Side-chain substitutions in a minibinder against HypA

The target was the hydrogenase maturation nickel metallochaperone HypA from Ferrimicrobium.

Target sequence: MHEASLARAIIASVSEALDERHIDPRRVRRIHLAVGELAQVDVESLEFAFGFAVEESSLRTSSLVIASVPAVLTCTQCGSRNLYSAEFFFTCPLCQGACVVEAGKEFDVVGLDLDDAELDDDSGHFVRSACRAVEGVVT

Starting binder sequence: PSYTERAFRRMARQLEEALRHPNLKPEYRQIFQRQLARIRRVLAEGDFPKHEGSVPFIAGIVGRIIAEGLREAAQ

Here is the predicted structure of the unmutated complex.
């Protein structure tokens, strides 16, 4: 259920951003999503739910591309930056102080690849295909 | 078979039946074929969703898409 709701949220967020920019959602080929290691998201379940949910939307020509963001912790006592590990959890391996998450909780649309040639060809012939990332789409 | 497997088999049958409608518009035929292929892959590989709550969500999507496609075919 959680991942199903996230899939719908991605579709809604991307659709809203495209509408604001007057971009035809049928041009979208790939949706780039950054997901933090500590975001509590099952990537396989999300991809699975997205595959079904996207068919109900105008984004049905798109696919989801997920990049994992490693978890980075910063110790509040000594300032050490450490990768998350199951051995230490949120405790500093150097000083045993409490750590806070600096990176690894992301759930952001970081780019869209667009098919630039599709909107410029009214003849019905597709003479070129080039994907273009759209920066600044964040959920 | 499990509840999840039975649900996926039911959805496959629903899509197969919908694909037999003679006036189905090409857009919906393509959608149904993609969804059916996805469901068949799950059944063949046993790669069912980890969360049971995904089943009603997917079944709802499949049902709504079929209803829409059949409604369009009747026009």
């Amino acid at each position: 259920m959680h991942e199903a709701s996230l899939a719908r949220a991605i579709i809604a967020s991307v659709s809203e951003a495209l509408d604001e920019r007057h971009i035809d959602p049928r041009r979208v080929r790939r949706i780039h999503l950054a997901v933090g290691e500590l975001a509590q998201v099952d990537v396989e379940s999300l991809e699975f739910a997205f595959g079904f949910a996207v068919e109900e939307s105008s984004l049905r020509t798109s696919s989801l591309v997920i990049a994992s963001v490693p978890a980075v912790l910063t110790c509040t006592q000594c300032g050490s930056r450490n990768l998350y590990s199951a051995e230490f959890f949120f405790t500093c391996p150097l000083c045993q102080g409490a750590c806070v998450v600096e990176a690894g909780k992301e759930f952001d649309v970081v780019g869209l690849d667009l098919d630039d040639a599709e909107l410029d060809d009214d003849s019905g012939h597709f003479v070129r295909s080039a994907c273009r990332a759209v920066e600044g789409v964040v959920t | 078979p499990s509840y999840t497997e039975r649900a996926f088999r039911r959805m496959a049958r629903q899509l197969e039946e919908a694909l037999r409608h003679p006036n189905l518009k090409p857009e919906y035929r393509q959608i149904f074929q993609r969804q059916l292929a996805r469901i068949r892959r799950v059944l063949a590989e046993g790669d069912f969703p980890k969360h049971e709550g995904s089943v009603p969500f997917i079944a709802g999507i499949v049902g709504r898409i079929i209803a829409e496609g059949l409604r369009e075919a009747a026009q």

All the structures and binding effects described here were computed predictions, and none was measured.

The first variant put histidine in place of the binder's Arg34, threonine in place of Gly53 and phenylalanine in place of Ile58. Arg34 had formed a salt bridge with target Glu55, Gly53 had grazed target Met1, and Ile58 had rested against target Phe48 and Phe52. The variant ranked far lower and could not be placed reliably on HypA. A bulky ring at position 58 may have crowded the target's phenylalanines, though the other substitutions could also have been responsible.

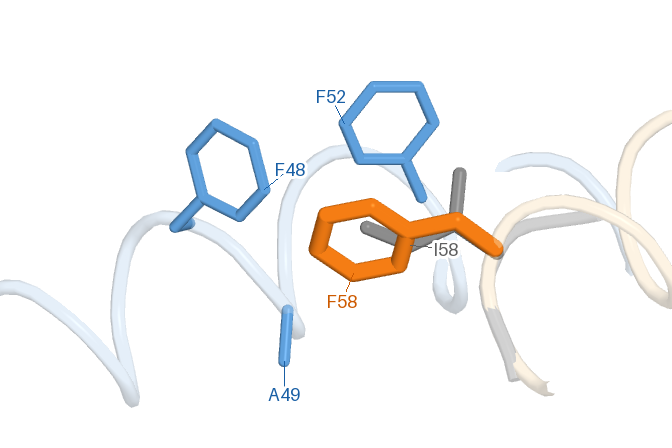
Phenylalanine in place of Ile58, overlaid on the parent's pose near target Phe48, Ala49 and Phe52, with the old side chain gray, the new one orange and target residues blue. Dashes in these pictures mark polar contacts in a single prediction; some don't hold up in repeat predictions, and the text doesn't count them.

Valine in place of Ile58, on its own, shortened the side chain facing target Phe48 and Phe52. It came out far ahead in the prediction and became the parent sequence. Val58 still touched both rings. Binder Arg38 gained a salt bridge to target Glu55 and binder Arg34 a hydrogen bond to that residue's backbone, while binder Glu27 and Ile31 let go of target Arg60. Removing one carbon probably let the helices settle more comfortably against the target.

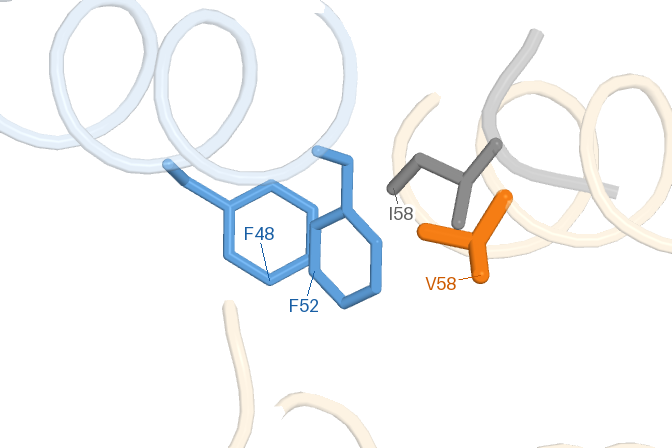
Valine in place of Ile58, beside target Phe48 and Phe52.

Methionine in place of Ile61 came with lysine in place of Arg64, both on the binder's third helix. Ile61 had touched target Phe52, and Arg64 had paired with target Glu56 while lying near the like-charged target Arg8. The pair ranked far below the parent, with no dependable binding arrangement. Both substitutions preserved chemical class, so shape or reach may have mattered at one or both positions.

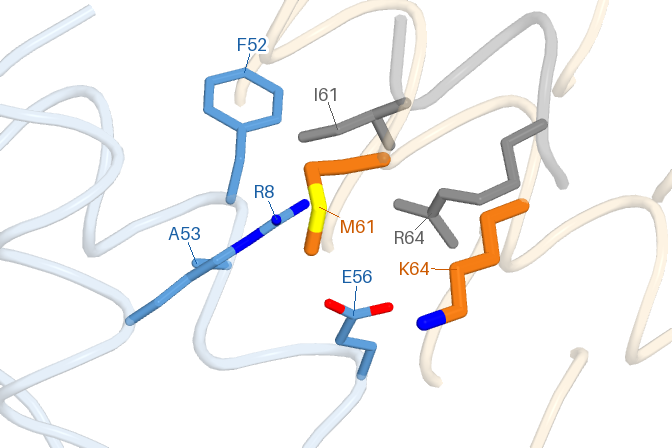
Methionine in place of Ile61 and lysine in place of Arg64, with target Arg8, Phe52, Ala53 and Glu56.

The next variant had alanine in place of Gln35 and tryptophan in place of Phe57. Gln35 had hydrogen-bonded to the backbone of target Phe52 and touched target Glu55, while Phe57 had lain against target Met1, Ala4, Ala49 and Phe52. The prediction put this variant far behind and left its position uncertain. Alanine cannot make that side-chain hydrogen bond, and the larger tryptophan may have been hard to accommodate.

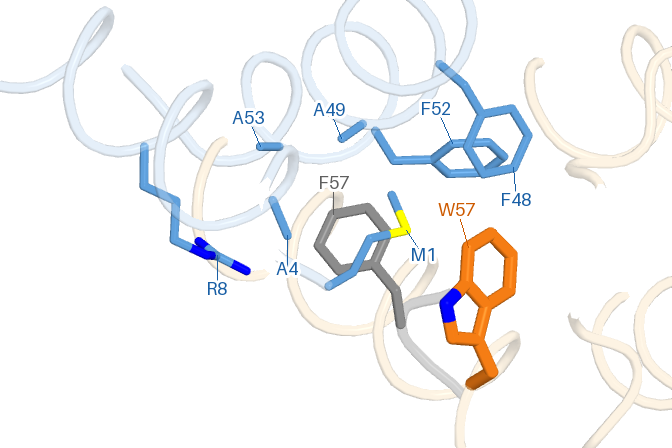
Tryptophan in place of Phe57, overlaid on the parent's pose near target Met1, Ala4, Ala49 and Phe52.

Tyrosine in place of Phe8, valine in place of Arg38 and asparagine in place of Ile39 were tried together. Phe8 had touched target Phe48, Arg38 had engaged target Gly51, Phe52 and Glu55, and Ile39 had also met target Phe52. This variant ranked far lower. The binder sat differently, with Val38 against target Thr91, Gly97 and Ala98, Tyr8 just brushing that alanine, and Asn39 lacking a steady partner. Weaker nonpolar cover for the target's phenylalanines plausibly made the original site less attractive.

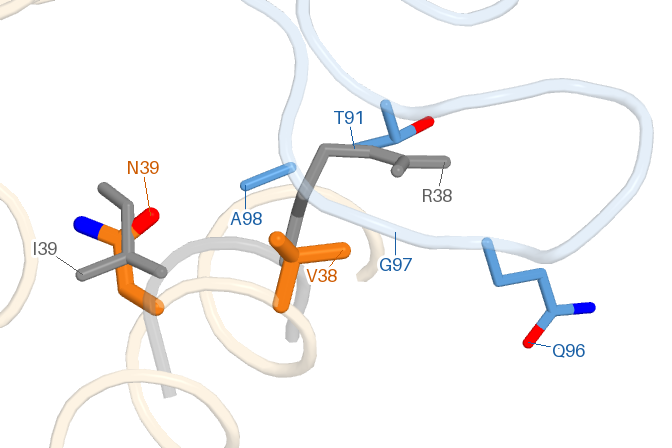
Valine in place of Arg38 and asparagine in place of Ile39, with the parent overlaid on the new pose near target Thr91, Gln96, Gly97 and Ala98.

Tryptophan in place of Phe57 returned, now with histidine in place of Gln35, again altering two neighbors of target Phe52. The combination was predicted to destabilize the complex. His35 lay against target Phe52 and Glu55 without the backbone hydrogen bond, and Trp57 kept the old ring's partners and added target Ala53. Binder Arg34 also lost its hydrogen bond to the target backbone, so the extra surface may not have repaid the missing polar contacts.

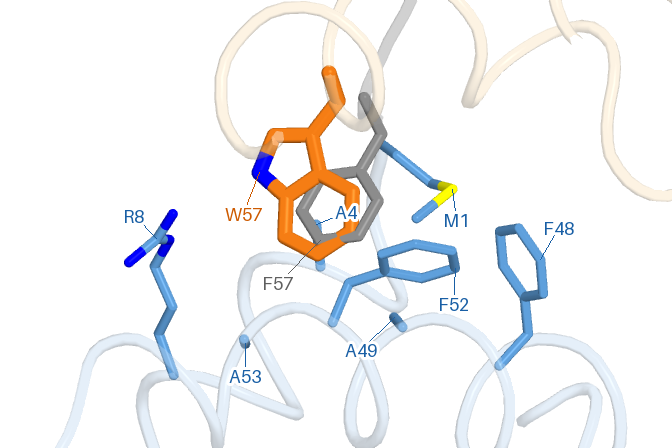
Tryptophan in place of Phe57, among target Met1, Ala4, Ala49, Phe52 and Ala53.

Another variant carried tyrosine in place of His51, which had touched target Met1, and leucine in place of Ser54, which had touched target Phe48. It ranked higher, and both substitutions joined the parent sequence. Tyr51 now met target Phe48, Leu54 reached target Ala4, Ser45 and Ala49, and binder Ile31 settled against target Glu55 and Arg60. Small target side chains leave room for a leucine, which likely helped, although its share could not be separated from the tyrosine's.

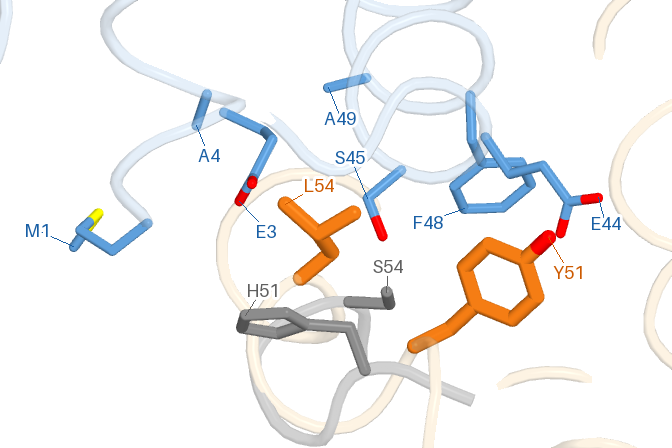
Leucine in place of Ser54 and tyrosine in place of His51, with target Met1, Ala4, Ser45, Phe48 and Ala49.

On the binder's second helix, glutamate went in place of Ile31 and valine in place of Ile39. Ile31 had leaned on target Glu55 and Arg60, and Ile39 on target Phe52. The result fell far behind in the prediction. Val39 kept its partner, but Glu31 lost the arginine and brought a negative charge close to target Glu55. Repulsion was a likely cause, perhaps compounded by the shorter side chain at 39.

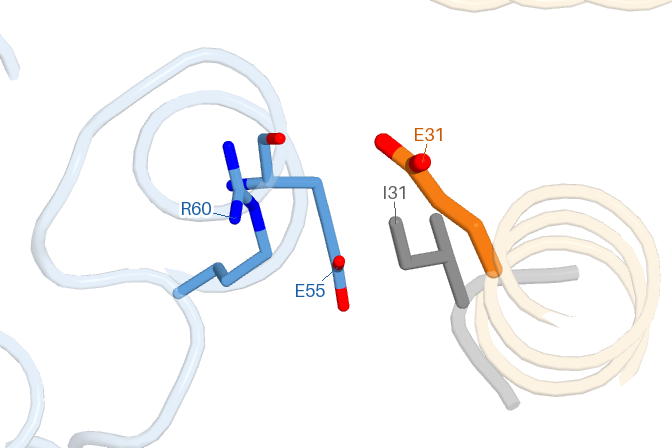
Glutamate in place of Ile31, near target Glu55 and Arg60.

Histidine in place of Ile65 changed a residue that had rested on target Glu56. The ranking hardly moved, and the parent was kept. His65 touched target Glu55 instead, suggesting that this position beside two acidic residues could tolerate a more polar side chain.

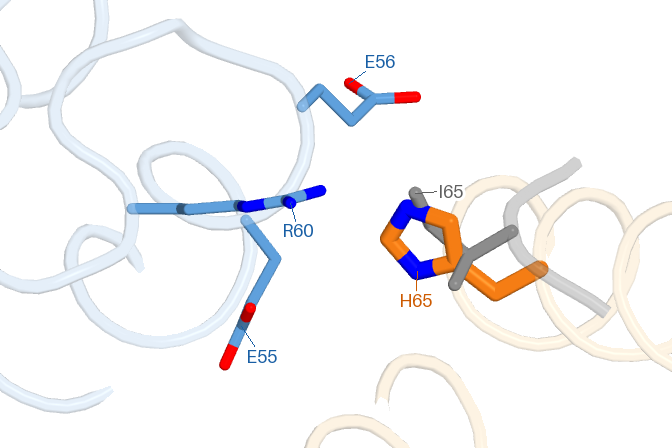
Histidine in place of Ile65, near target Glu55, Glu56 and Arg60.

Next came arginine in place of Lys50, phenylalanine in place of Tyr51 and leucine in place of Ile65. Lys50 had formed salt bridges with target Asp42 and Glu44, Tyr51 had touched target Phe48, and Ile65 had touched target Glu56. Together the substitutions were predicted to stabilize the complex, and all three entered the parent sequence. Arg50 kept both salt bridges, Phe51 added contact with target Glu44, and Leu65 spanned target Glu55 and Glu56. Somewhat broader packing may explain the gain, but no single substitution could be credited.

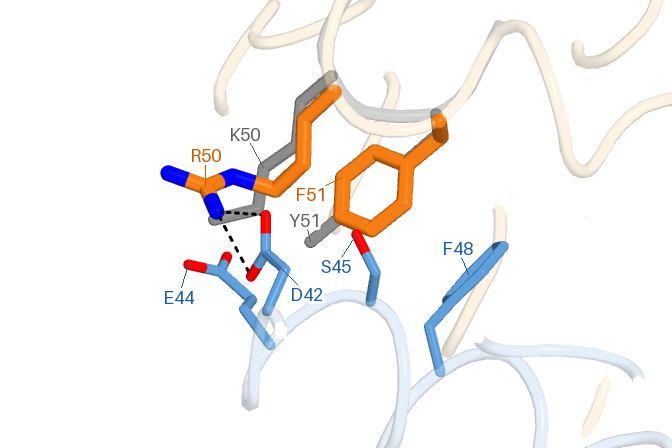
Arginine in place of Lys50 and phenylalanine in place of Tyr51, with target Asp42, Glu44, Ser45 and Phe48.

Tyrosine in place of Glu45 removed a binder charge that had sat near the like-charged target Glu44. This variant came out about level with the parent and was not kept. Tyr45 found no lasting contact, and the repulsion it relieved had presumably cost little.

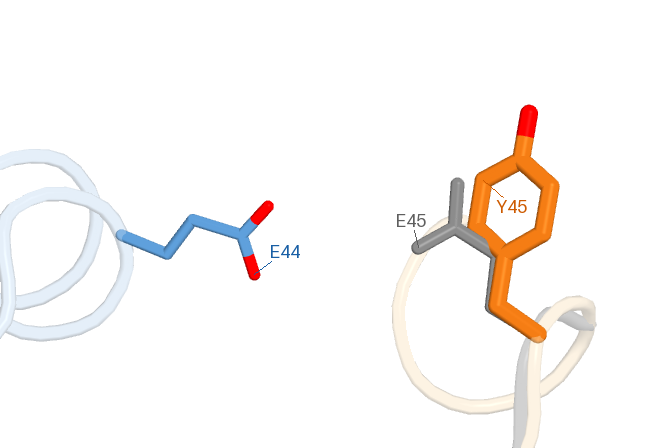
Tyrosine in place of Glu45, with target Glu44.

Aspartate in place of Gln35 was paired with serine in place of Arg50. Gln35 had lain against target Phe52, and Arg50 had bridged target Asp42 and Glu44. The variant ranked far lower, and no convincing complex emerged. Removing a positive charge and adding a negative one probably suited this largely acidic surface poorly.

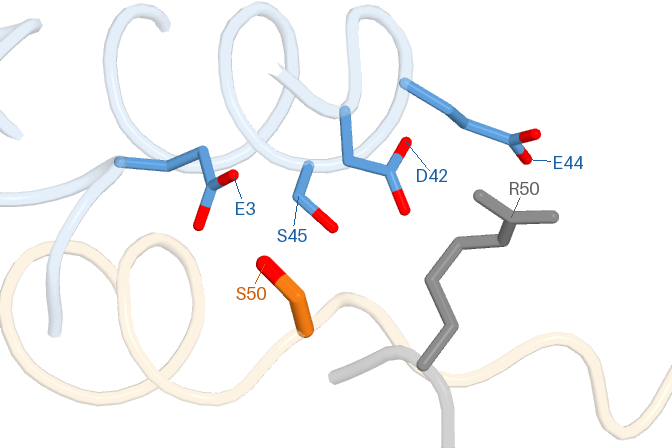
Serine in place of Arg50, overlaid on the parent's pose near target Glu3, Asp42, Glu44 and Ser45.

Methionine in place of Phe8, a neighbor of target Phe48, was combined with lysine in place of Glu45, near target Glu44. Predicted binding was essentially unchanged, so the parent stayed. Met8 maintained the contact with the target's ring, and Lys45 formed a salt bridge with the glutamate. Salt bridges exposed to water often contribute little, which may have been the case here.

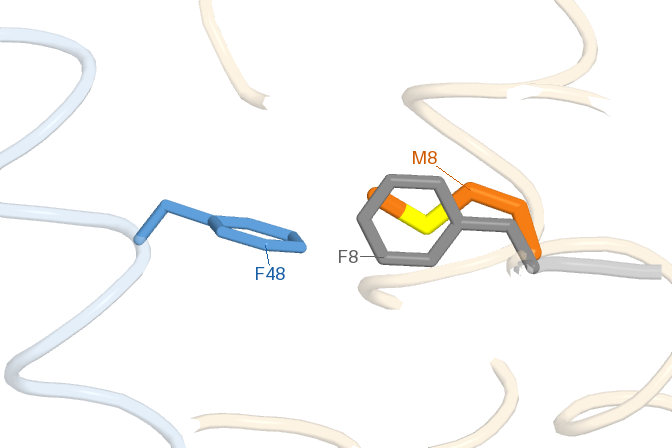
Methionine in place of Phe8, beside target Phe48.

A further variant put methionine in place of Ile31, glutamate in place of Val42 and alanine in place of Val58. Ile31 had touched target Glu55 and Arg60, Val42 target Phe48, and Val58 target Phe48 and Phe52. It came out far behind in the prediction. Each new residue kept those partners, although binder Arg50 lost its salt bridge to target Asp42. A charge against the target's Phe48 may have been costly, and alanine may have underfilled the space that valine occupied.

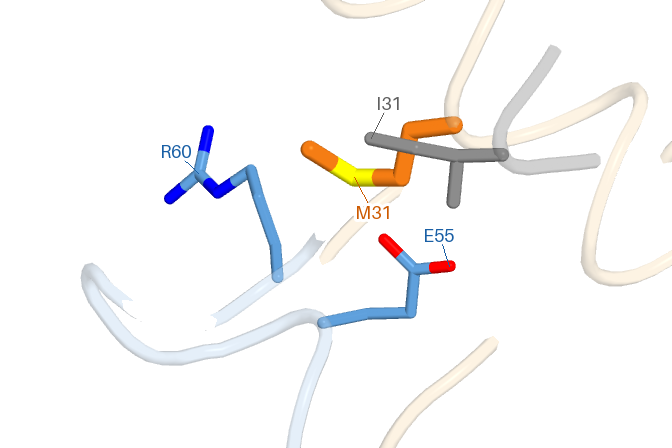
Methionine in place of Ile31, beside target Glu55 and Arg60.

Valine in place of Ile31 was tested alone, at the contact with target Glu55 and Arg60. It ranked about the same and was not carried forward. Val31 reached both residues, so isoleucine's extra carbon appeared dispensable here.

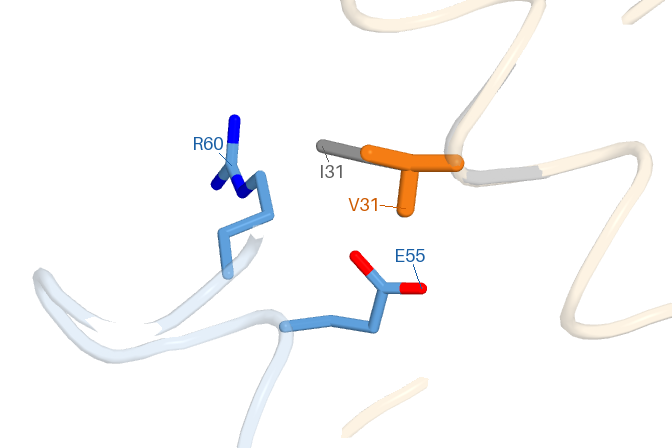
Valine in place of Ile31, beside target Glu55 and Arg60.

Leucine in place of Gln35, glutamine in place of Phe57 and lysine in place of Val58 arrived together. Gln35 had touched target Phe52, Phe57 had covered target Ala4, Arg8, Ala49 and Ala53, and Val58 had met target Phe48 and Phe52. The ranking dropped steeply, and the binder had no well-defined placement. Burying polar or charged groups without partners is expensive, making the substitutions at 57 and 58 plausible causes.

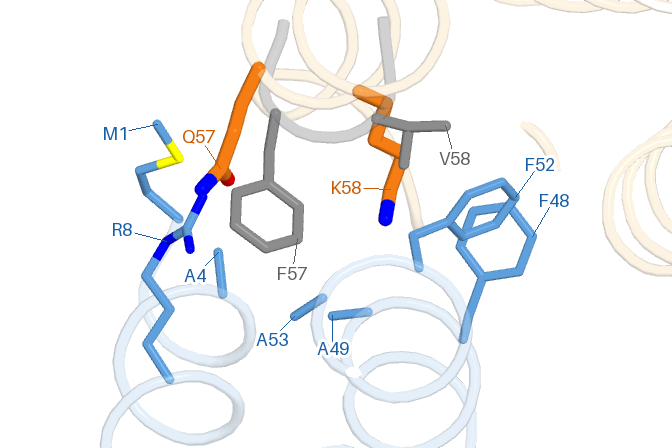
Glutamine in place of Phe57 and lysine in place of Val58, overlaid on the parent's pose near target Ala4, Phe48, Ala49, Phe52 and Ala53.

Methionine in place of Glu27 accompanied isoleucine in place of Val62. Glu27 had formed a salt bridge with target Arg60, and Val62 had touched target Phe52. The prediction showed little difference, leaving the parent unchanged. Met27 lay against the arginine and Ile62 stayed on the ring, suggesting that the salt bridge was not essential.

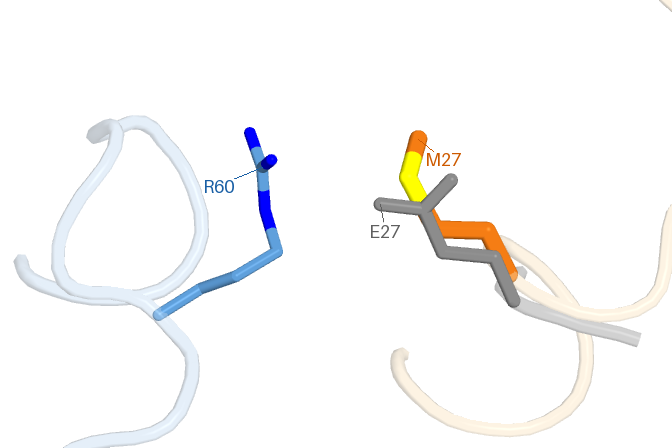
Methionine in place of Glu27, beside target Arg60.

Leucine in place of Ile39 and lysine in place of Ile61 altered two contacts with target Phe52, and Ile61 had also touched target Ala53 and Glu56. This variant ranked lower. Those contacts all persisted, and Lys61 even added a salt bridge to target Glu56, so the contacts alone did not explain the loss. Partly burying the lysine's charge was one possible cost.

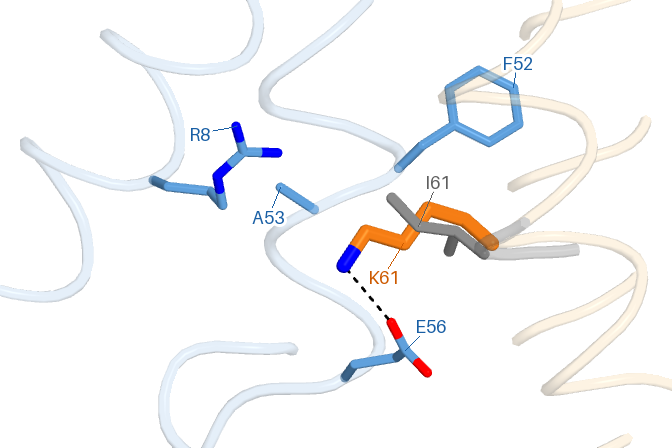
Lysine in place of Ile61, with target Arg8, Phe52, Ala53 and Glu56.

Histidine in place of Phe51 was combined with isoleucine in place of Leu65. Phe51 had rested on target Glu44 and Phe48, and Leu65 on target Glu55 and Glu56. The pair came out behind in the prediction. Ile65 kept both partners, whereas His51 retained only target Phe48. The smaller, more polar ring may have packed less well, though an effect from position 65 could not be excluded.

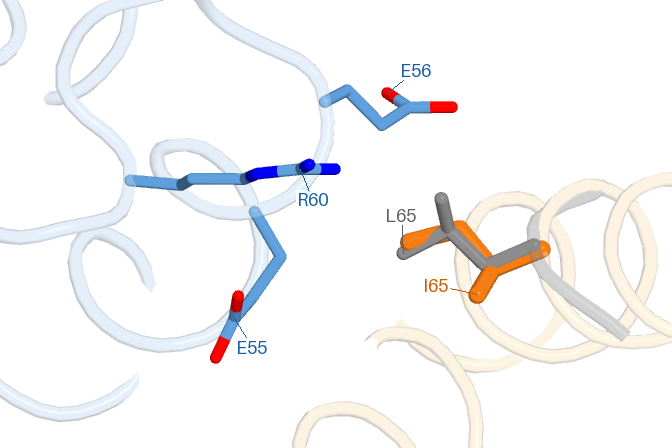
Isoleucine in place of Leu65, near target Glu55, Glu56 and Arg60.

The best design overall differed from the start by carrying Arg50, Phe51, Leu54, Val58 and Leu65, all on its third helix. It ranked far above the starting binder, and its interface was predicted with confidence.

Final binder sequence: PSYTERAFRRMARQLEEALRHPNLKPEYRQIFQRQLARIRRVLAEGDFPRFEGLVPFVAGIVGRLIAEGLREAAQ

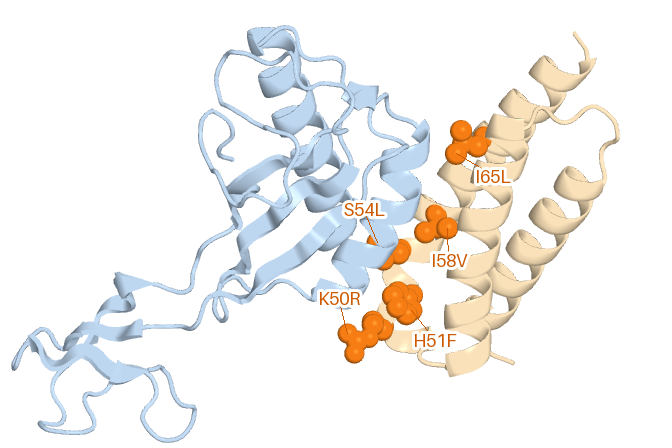
The whole final complex, with the target pale blue, the binder pale orange and the side chains that differ from the start as orange spheres.

The predictions favored a binder that surrounded target Phe48 and Phe52 with well-fitted nonpolar side chains. The clearest evidence was at binder position 58, where valine alone ranked far above isoleucine. Binder Phe8, Ile39, Val42, Phe51, Ile61 and Val62 completed that cover, while Leu54 and Phe57 lay over the target's Ala4 and Ala49. Around this core, the favored design met target Asp42 and Glu44 with Arg50, target Glu55 with Arg34, and target Glu56 with Arg64. It also kept Gln35 and Arg38 beside target Phe52, with aliphatic residues at binder positions 31 and 65. Binder positions 27 and 45 appeared more forgiving.

The predictions disfavored variants with polar or charged residues at binder positions 39, 42, 57, 58 or 61, larger rings at 57 or 58, or acidic residues at 31 or 35 near target Glu55. Those substitutions all came in combinations, so the warning was firmer for the overall pattern than for any one residue.